# Nanobody variants against Chromobacterium shikimate kinase

Target, shikimate kinase from Chromobacterium: MIESVLLLVSGLPGSGKSTLARGMAEALAWPCLDKDDFLEALFDARGIGDAAWRRALSREADSRFLAALQAAPRAVACSWWRHPRGEGGSGTPIGGLARPGRLVLELHCRCPAELAAARFARRVRHPGHLDAQRDPGALSLQLRRAERLGPLGLGQCLILDASVQTDLSGALAWTRDALAAGALADPPRHP

Starting nanobody, numbered sequentially along the chain: EVQLLESGGGEVQPGGSLRLSCAASGFTFSSVEMSWYRQAPGKQREWVSTILPDGFKVYAESVKGRFTISRDNAKNTLYLQMSSLRAEDTAVYYCATEVPYRGSRSGGDTEYWGQGTLVTVKP

In silico complex, binder last:
């Protein structure tokens, strides 16, 4: 029995995951929930501060983002997720994502870590993120480690590799096939 | 219409050099990143190098120190200078770009690829 569906979009910062998430959400007519939207709303509402302030707002943004995911019967969700095999507490928690009655699917945007790091270092986004304060060497190392970990593996996964053309219609077809297979594997709940 | 046209491929001896070109049109060349990819027979396409709009250059580990990416914004042309070529560099080389991703409601980049130019390094 499937009560809700969550399409996770994963990948390094700079991998194109937000762009893919928005395209998929539009095509499916599902909400697109992006952690950075929640965090930037908090920056706008509560102001910009130092690294400790950013970390505090990021933790609150995680709570709001995850609550919105839990409330949505269907959503495309984009974040830099905390990998199950990863070290440390960086990234959006994943502990509540796999729940009884929820089908979890993953689209993973694979991107070379060095390219992702270069893109990340040069992007312009909300000043509350404090991107100018990041150590480029530390970021590059972090992204290489994350690249080696790969997809989250919380559900059936399609890998979209930067070395091939992105095909939104192919990703959509894959997603619809996985939804149909999931419905057959999880019998409907009693009406 | 976005067009990318590679040239400069050919046969070369090991240790030799080639310079690939990619003529670009249909977009603001100087404002986007440009990349080279390659695909060897029977293998997956792999990333080779990217030049960012600010001129910063990034290379795959397998080509660092041997290949140099560059661009000429006045000629709308991307280059790949290849030196110290090896048999494993034999591949079809493609230039690629992501062009204004905000023209649609999806907000995504649109990827464009050339048709490729063959580089053969004789064994």
């Amino acid at each position: 029995m499937i009560e809700s569906v969550l399409l996770l979009v994963s990948g390094l910062p700079g991998s194109g995951k937000s762009t893919l998430a928005r395209g998929m959400a539009e095509a499916l007519a599902w909400p697109c929930l992006d952690k950075d939207d929640f965090l930037e709303a908090l920056f706008d509402a509560r102001g910009i501060g130092d690294a400790a302030w950013r970390r505090a707002l990021s933790r609150e943004a995680d709570s709001r983002f995850l609550a919105a995911l839990q409330a949505a019967p269907r959503a495309v969700a984009c974040s830099w997720w905390r990998h199950p095999r990863g070290e440390g507490g960086s990234g959006t928690p994943i502990g509540g994502l796999a729940r009884p009655g929820r089908l979890v699917l993953e689209l993973h945007c694979r991107c070379p870590a060095e390219l992702a790091a270069a893109r990340f270092a040069r992007r312009v986004r909300h000043p509350g993120h404090l991107d100018a304060q990041r150590d480029p060497g530390a970021l590059s190392l972090q992204l290489r480690r994350a690249e080696r970990l790969g997809p989250l593996g919380l559900g059936q996964c399609l890998i979209l590799d930067a070395s091939v053309q992105t095909d939104l219609s192919g990703a959509l077809a894959w997603t619809r096939d996985a939804l149909a297979a999931g419905a057959l594997a999880d019998p409907p709940r009693h009406p | 219409e976005v067009q990318l046209l590679e040239s400069g491929g050919g046969e070369v001896q090991p240790g030799g050099s080639l310079r690939l070109s990619c003529a670009a049109s249909g977009f603001t060349f100087s404002s986007v990143e440009m990349s080279w990819y390659r695909q060897a027979p029977g293998k997956q396409r792999e990333w080779v190098s990217t030049i960012l709009p600010d001129g910063f250059k990034v290379y795959a580990e397998s080509v660092k120190g041997r290949f140099t990416i560059s661009r000429d914004n006045a000629k709308n042309t991307l280059y790949l200078q290849m030196s110290s070529l090896r048999a494993e560099d034999t591949a079809v080389y493609y230039c690629a770009t992501e062009v204004p991703y905000r023209g649609s409601r999806s907000g995504g980049d649109t990827e464009y690829w050339g048709q490729g130019t063959l580089v053969t390094v004789k064994p």

All structures and changes in binding are computed, not measured.

1. Grafting D54W onto the template (the best design so far, here the starting nanobody) loosens its predicted grip. Asp54 in CDR2 lies against target Arg122 and forms a salt bridge with it. The variant has no reliable pose, but the bulky, neutral tryptophan cannot keep that charge pair, which probably explains the decline.

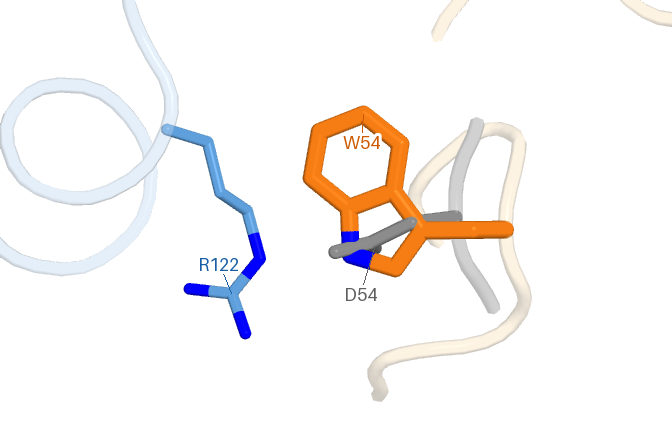
D54W beside target Arg122, with the old side chain gray, the new one orange and target residues blue. In every panel, a dashed line is a polar contact in that particular model; the description keeps to bonds found in a majority of the models.

2. Against the target, S106V makes for an essentially unchanged binder in the prediction. Ser106 in CDR3 only grazes target Thr19, Arg22, Gly23 and Glu26. Valine settles against target Glu26, but this contact brings no evident benefit, and the edit is not kept.

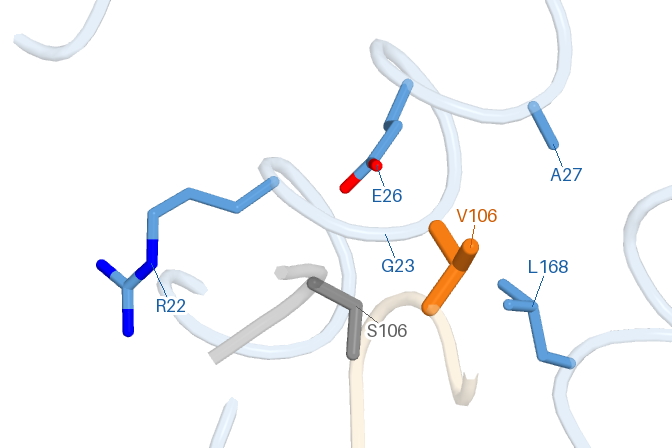
S106V near target Arg22, Gly23 and Glu26.

3. The edit V58R is made to the binder, and predicted binding declines. Val58 in CDR2 rests against target Glu114. Although arginine could in principle pair with that acid, the variant cannot be placed with confidence. A compact side chain may fit better here, and valine stays.

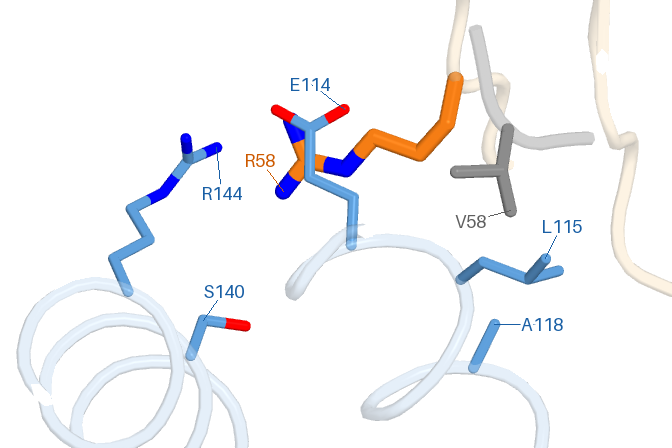
V58R with target Glu114, Leu115, Ala118 and Arg144.

4. Predicted affinity after G107S stands about level with that of the template. Gly107 in CDR3 brushes target Thr19, and serine adds only a faint touch on target Gly23. The position appears peripheral in this pose, and glycine is retained.

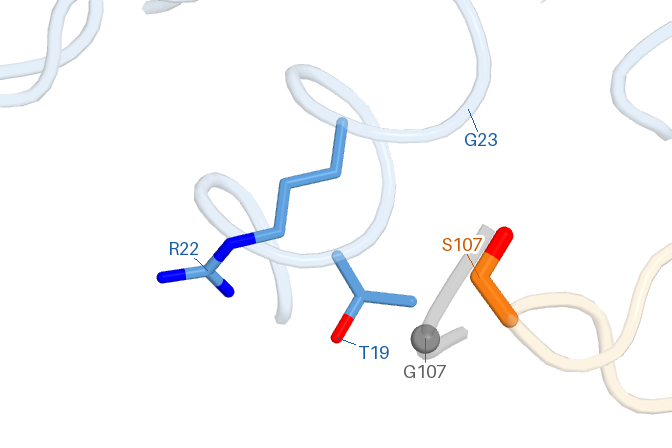
G107S near target Thr19, Arg22 and Gly23.

5. For E33M+E98D+G108Y, the affinity prediction is a decline from the template. Glu33 in CDR1 forms a salt bridge with target Arg119, while Glu98 and Gly108 in CDR3 lightly touch target Arg119 and Thr19, respectively. The variant has no dependable pose and is dropped. Losing the Glu33 charge is a plausible cause, though the edits are not separated.

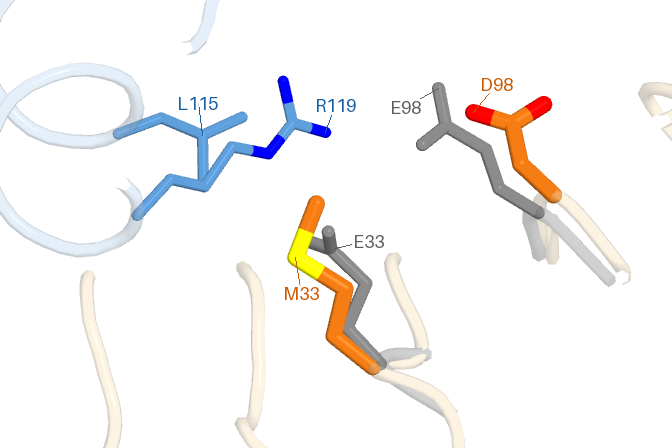
E33M+E98D with target Leu115 and Arg119.

6. Grafting F56K+R102Y+G107R onto the template weakens its modelled hold. Phe56 in CDR2 covers target Ala118 and Arg122; in CDR3, Arg102 has no stable contact and Gly107 only a marginal one. The new pose is uncertain. Replacing an aromatic ring with a positive charge beside target Arg122 may be unfavorable, but either CDR3 edit could contribute.

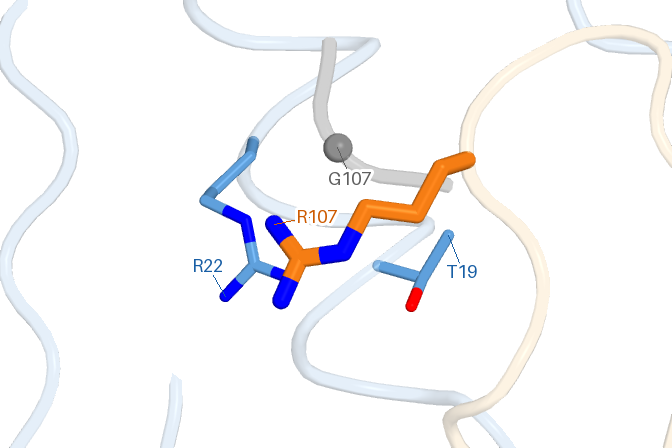
G107R near target Thr19 and Arg22.

7. T50L+R105N makes for a worse predicted binder. Thr50 in CDR2 sits against target Leu115, and Arg105 in CDR3 just reaches target Glu26. Leucine might crowd the first site, and asparagine might forfeit a weak attraction at the second. With both edits present and no reliable pose, the cause remains open.

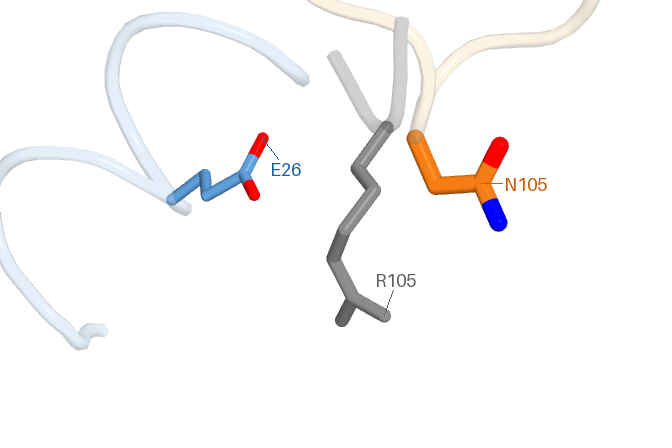
R105N beside target Glu26.

8. The binder receives D54W+R105Y+G107D, and the computed outcome is a decline. Arg105 and Gly107 make only glancing contacts in the template, whereas Asp54 pairs with target Arg122. The variant's placement is unresolved. D54W is unfavorable alone in design 1 and could account for the result, so little can be concluded about the CDR3 edits.

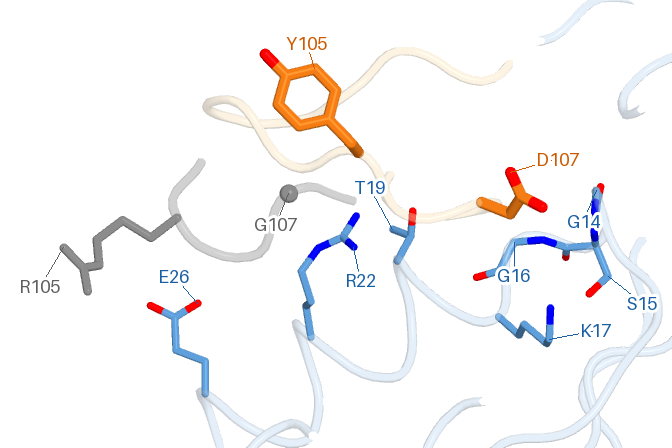
R105Y+G107D near target Gly14 to Lys17, Thr19, Arg22 and Glu26.

9. Expected affinity after F56D+D109S+E111P falls below that of the template, which is still the starting nanobody. In CDR3, Asp109 skims target Thr19 and Glu111 skims target Val164 and Gln165. No trustworthy pose emerges for the variant. As in design 6, the Phe56 ring is removed from target Ala118 and Arg122, a likely cause that neither design isolates.

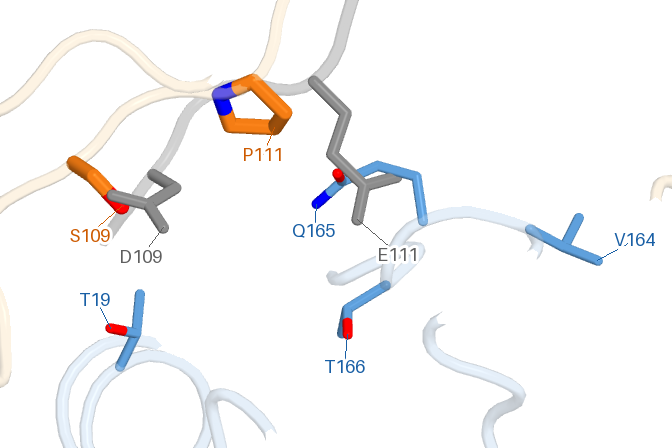
D109S+E111P with target Thr19, Val164, Gln165 and Thr166.

10. For G108L, the affinity prediction is an improvement over the template. Gly108 in CDR3 grazes target Thr19, while leucine has no persistent contact, so direct packing does not explain the gain. The pose shifts: binder Glu98 gains a salt bridge with target Arg119, binder Pro100 rests on the same arginine, and framework Trp113 leaves target Gln165. Replacing a flexible glycine may favor a different loop shape. This design becomes the template.

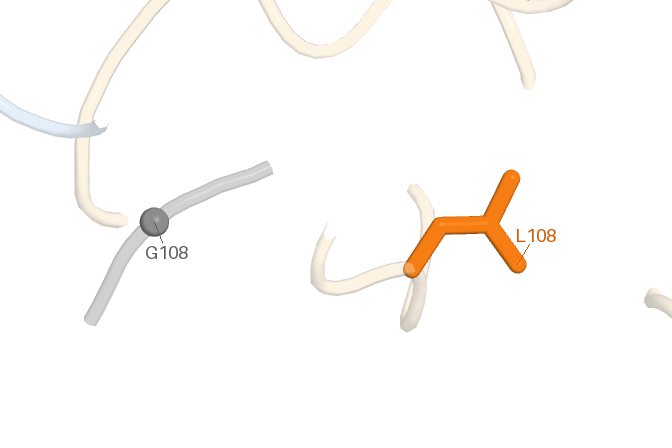
G108L, with no target residue close enough to be drawn.

11. Grafting K57P+E98A+E111P onto the template greatly tightens its predicted grip. Position 57 in CDR2 has no steady contact before or after. In CDR3, Ala98 gives up the salt bridge and only brushes target Arg119 and Val164, while Pro111 exchanges packing against target Thr166 for light contact along Val164 to Thr166. The pose moves again: framework Tyr37 meets target Val164, binder Tyr101 meets target Gly14, and binder Pro100 leaves target Arg119 and gains a backbone hydrogen bond to target Thr19. The prolines may restrain the loops in a better-fitting shape, but no single edit can be credited. All three are carried forward.

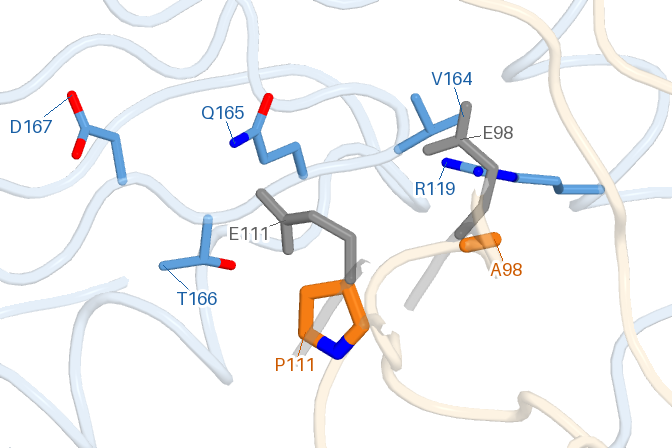
E98A+E111P with target Arg119 and Val164 to Asp167.

12. Against the target, E33I makes for a far worse binder in the prediction. Glu33 both lies against target Arg119 and pairs with its charge, whereas the isoleucine variant has no credible pose. This single edit suggests that the site needs a carboxylate, for which nonpolar bulk is no substitute. Glutamate stays.

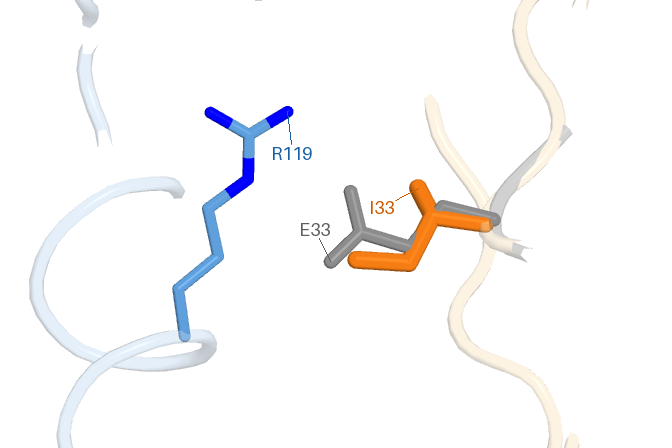
E33I beside target Arg119.

13. The edits E33D+S35F are made, and predicted binding declines sharply. Asp33 keeps the salt bridge with target Arg119 but loses glutamate's packing. Also in CDR1, Ser35 contacts target Val164, and phenylalanine extends this to target Ser163. The pose shifts, separating binder Lys64, Pro100 and Tyr101 from target Glu114, Thr19 and Gly14, respectively. The shorter acid, the larger ring or both may displace the binder; keeping the charge pair is evidently not enough.

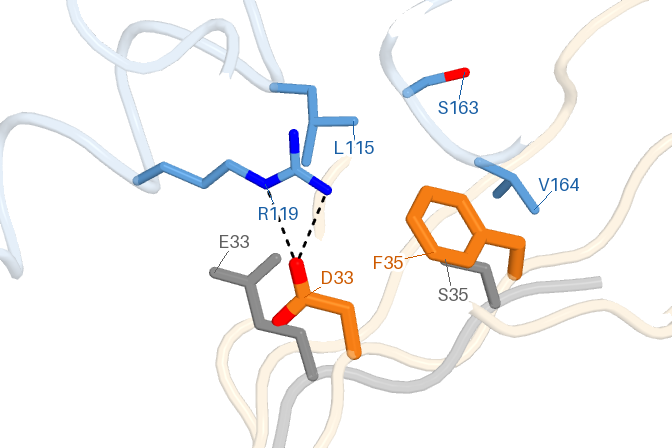
E33D+S35F with target Leu115, Arg119, Ser163 and Val164.

14. Modelled affinity after T50M+V99F+Y101E stands far below that of the template. All three positions make packing contacts: Thr50 with target Leu115 and, in CDR3, Val99 with target Gln165 and Tyr101 with target Gly14 and Arg119. The variant cannot be positioned reliably. Enlarging two side chains while removing a ring may spoil the fit in several places.

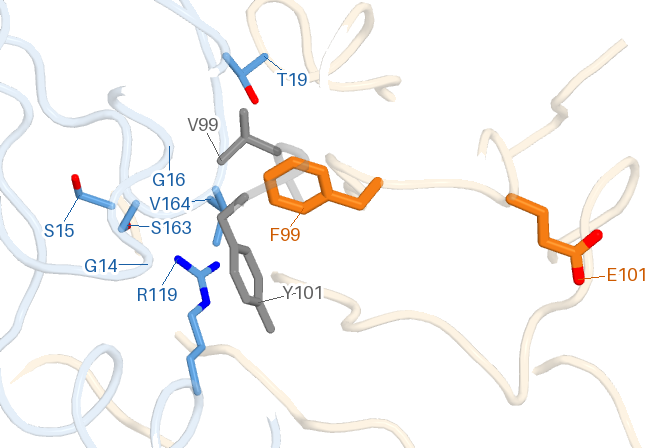
V99F+Y101E near target Gly14, Thr19, Arg119 and Val164.

15. For Y101E alone, the affinity prediction is a decline from the template. Glutamate loses the tyrosine's contacts with target Gly14 and Arg119 and finds no stable partner, despite the arginine's opposite charge. The pose shifts, and binder Pro100 loses its hydrogen bond to target Thr19. The ring appears useful in this template. The decline is smaller than in design 14, suggesting that T50M, V99F or both add harm there.

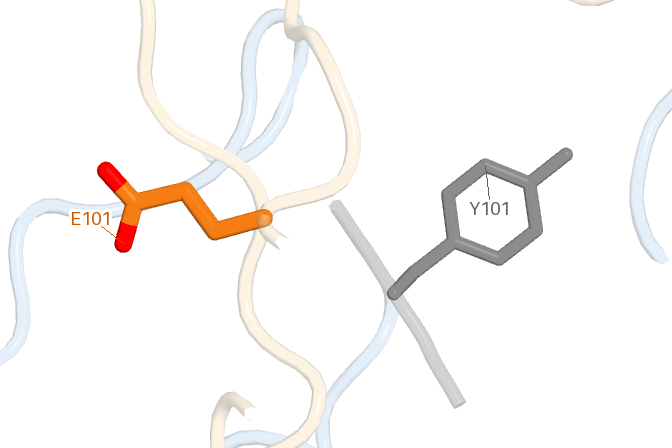
Y101E, with no target residue near enough to be shown.

16. Grafting P100G onto the template leaves its predicted grip about the same. Glycine preserves the hydrogen bond from this CDR3 position to target Thr19, as a backbone interaction allows. Framework Lys64 loses its salt bridge with target Glu114 at no apparent cost. Neither that bridge nor the proline ring seems essential, but the edit is not kept.

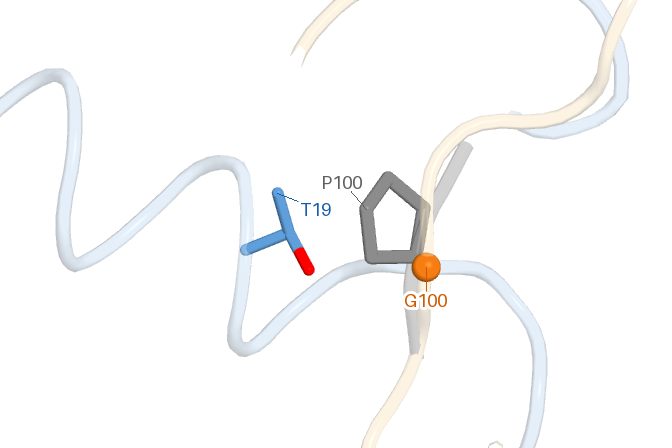
P100G beside target Thr19.

17. Against the target, P100Q+D109A makes for a better predicted binder. Gln100 has no lasting contact, so the bond to target Thr19 disappears. Ala109 lightly touches target Gln165 to Asp167, where Asp109 had no steady partner. In the shifted pose, binder Ala98 and Leu108 settle against target Gln165 and Leu168, respectively. Binder Tyr101 releases target Gly14 and Arg119, and binder Arg102 loses a salt bridge with target Asp34. Removing an acid near target Asp167 may ease this rearrangement, although the edits are not tested separately. Both are kept.

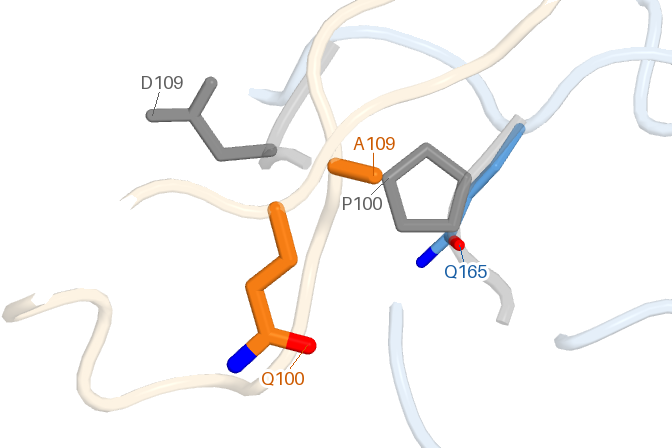
P100Q+D109A with target Gln165.

Design 17 is the best overall. It carries K57P+E98A+P100Q+G108L+D109A+E111P, has a confidently modelled interface and is predicted to bind far better than the starting nanobody.

Final sequence: EVQLLESGGGEVQPGGSLRLSCAASGFTFSSVEMSWYRQAPGKQREWVSTILPDGFPVYAESVKGRFTISRDNAKNTLYLQMSSLRAEDTAVYYCATAVQYRGSRSGLATPYWGQGTLVTVKP

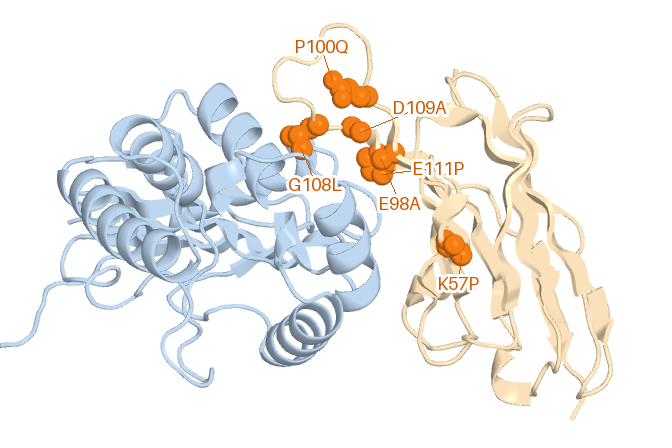
The final complex, with the target pale blue, the binder pale orange and side chains that differ from the start as orange spheres.

The predictions favor a binder that meets the target helix spanning Glu114 to Arg122 with acids and close packing. Binder Glu33 pairs with target Arg119, and binder Asp54 with target Arg122. Around them, binder Trp47, Thr50 and Val58 cover target Leu115, while the nonpolar Leu52 and Phe56 cover target Ala118 and Arg122. Single edits support Glu33, Asp54 and the compact Val58; the case for the others rests on contacts or combined edits. Framework Glu61 adds a salt bridge with target Arg144 in the final pose.

Along target Ser163 to Leu168, the predictions favor uncharged partners: the framework aromatics Tyr37 and Trp113, and Ala98, Leu108, Ala109 and Pro111 in CDR3. Every gain accompanies a shift in pose, so loop shape probably matters alongside direct contact. They disfavor replacing the acids at binder positions 33 and 54 with hydrophobic residues, or placing arginine at 58 or glutamate at 101. With less certainty, they also argue against a charge at 56 and added bulk at 35, 50 or 99.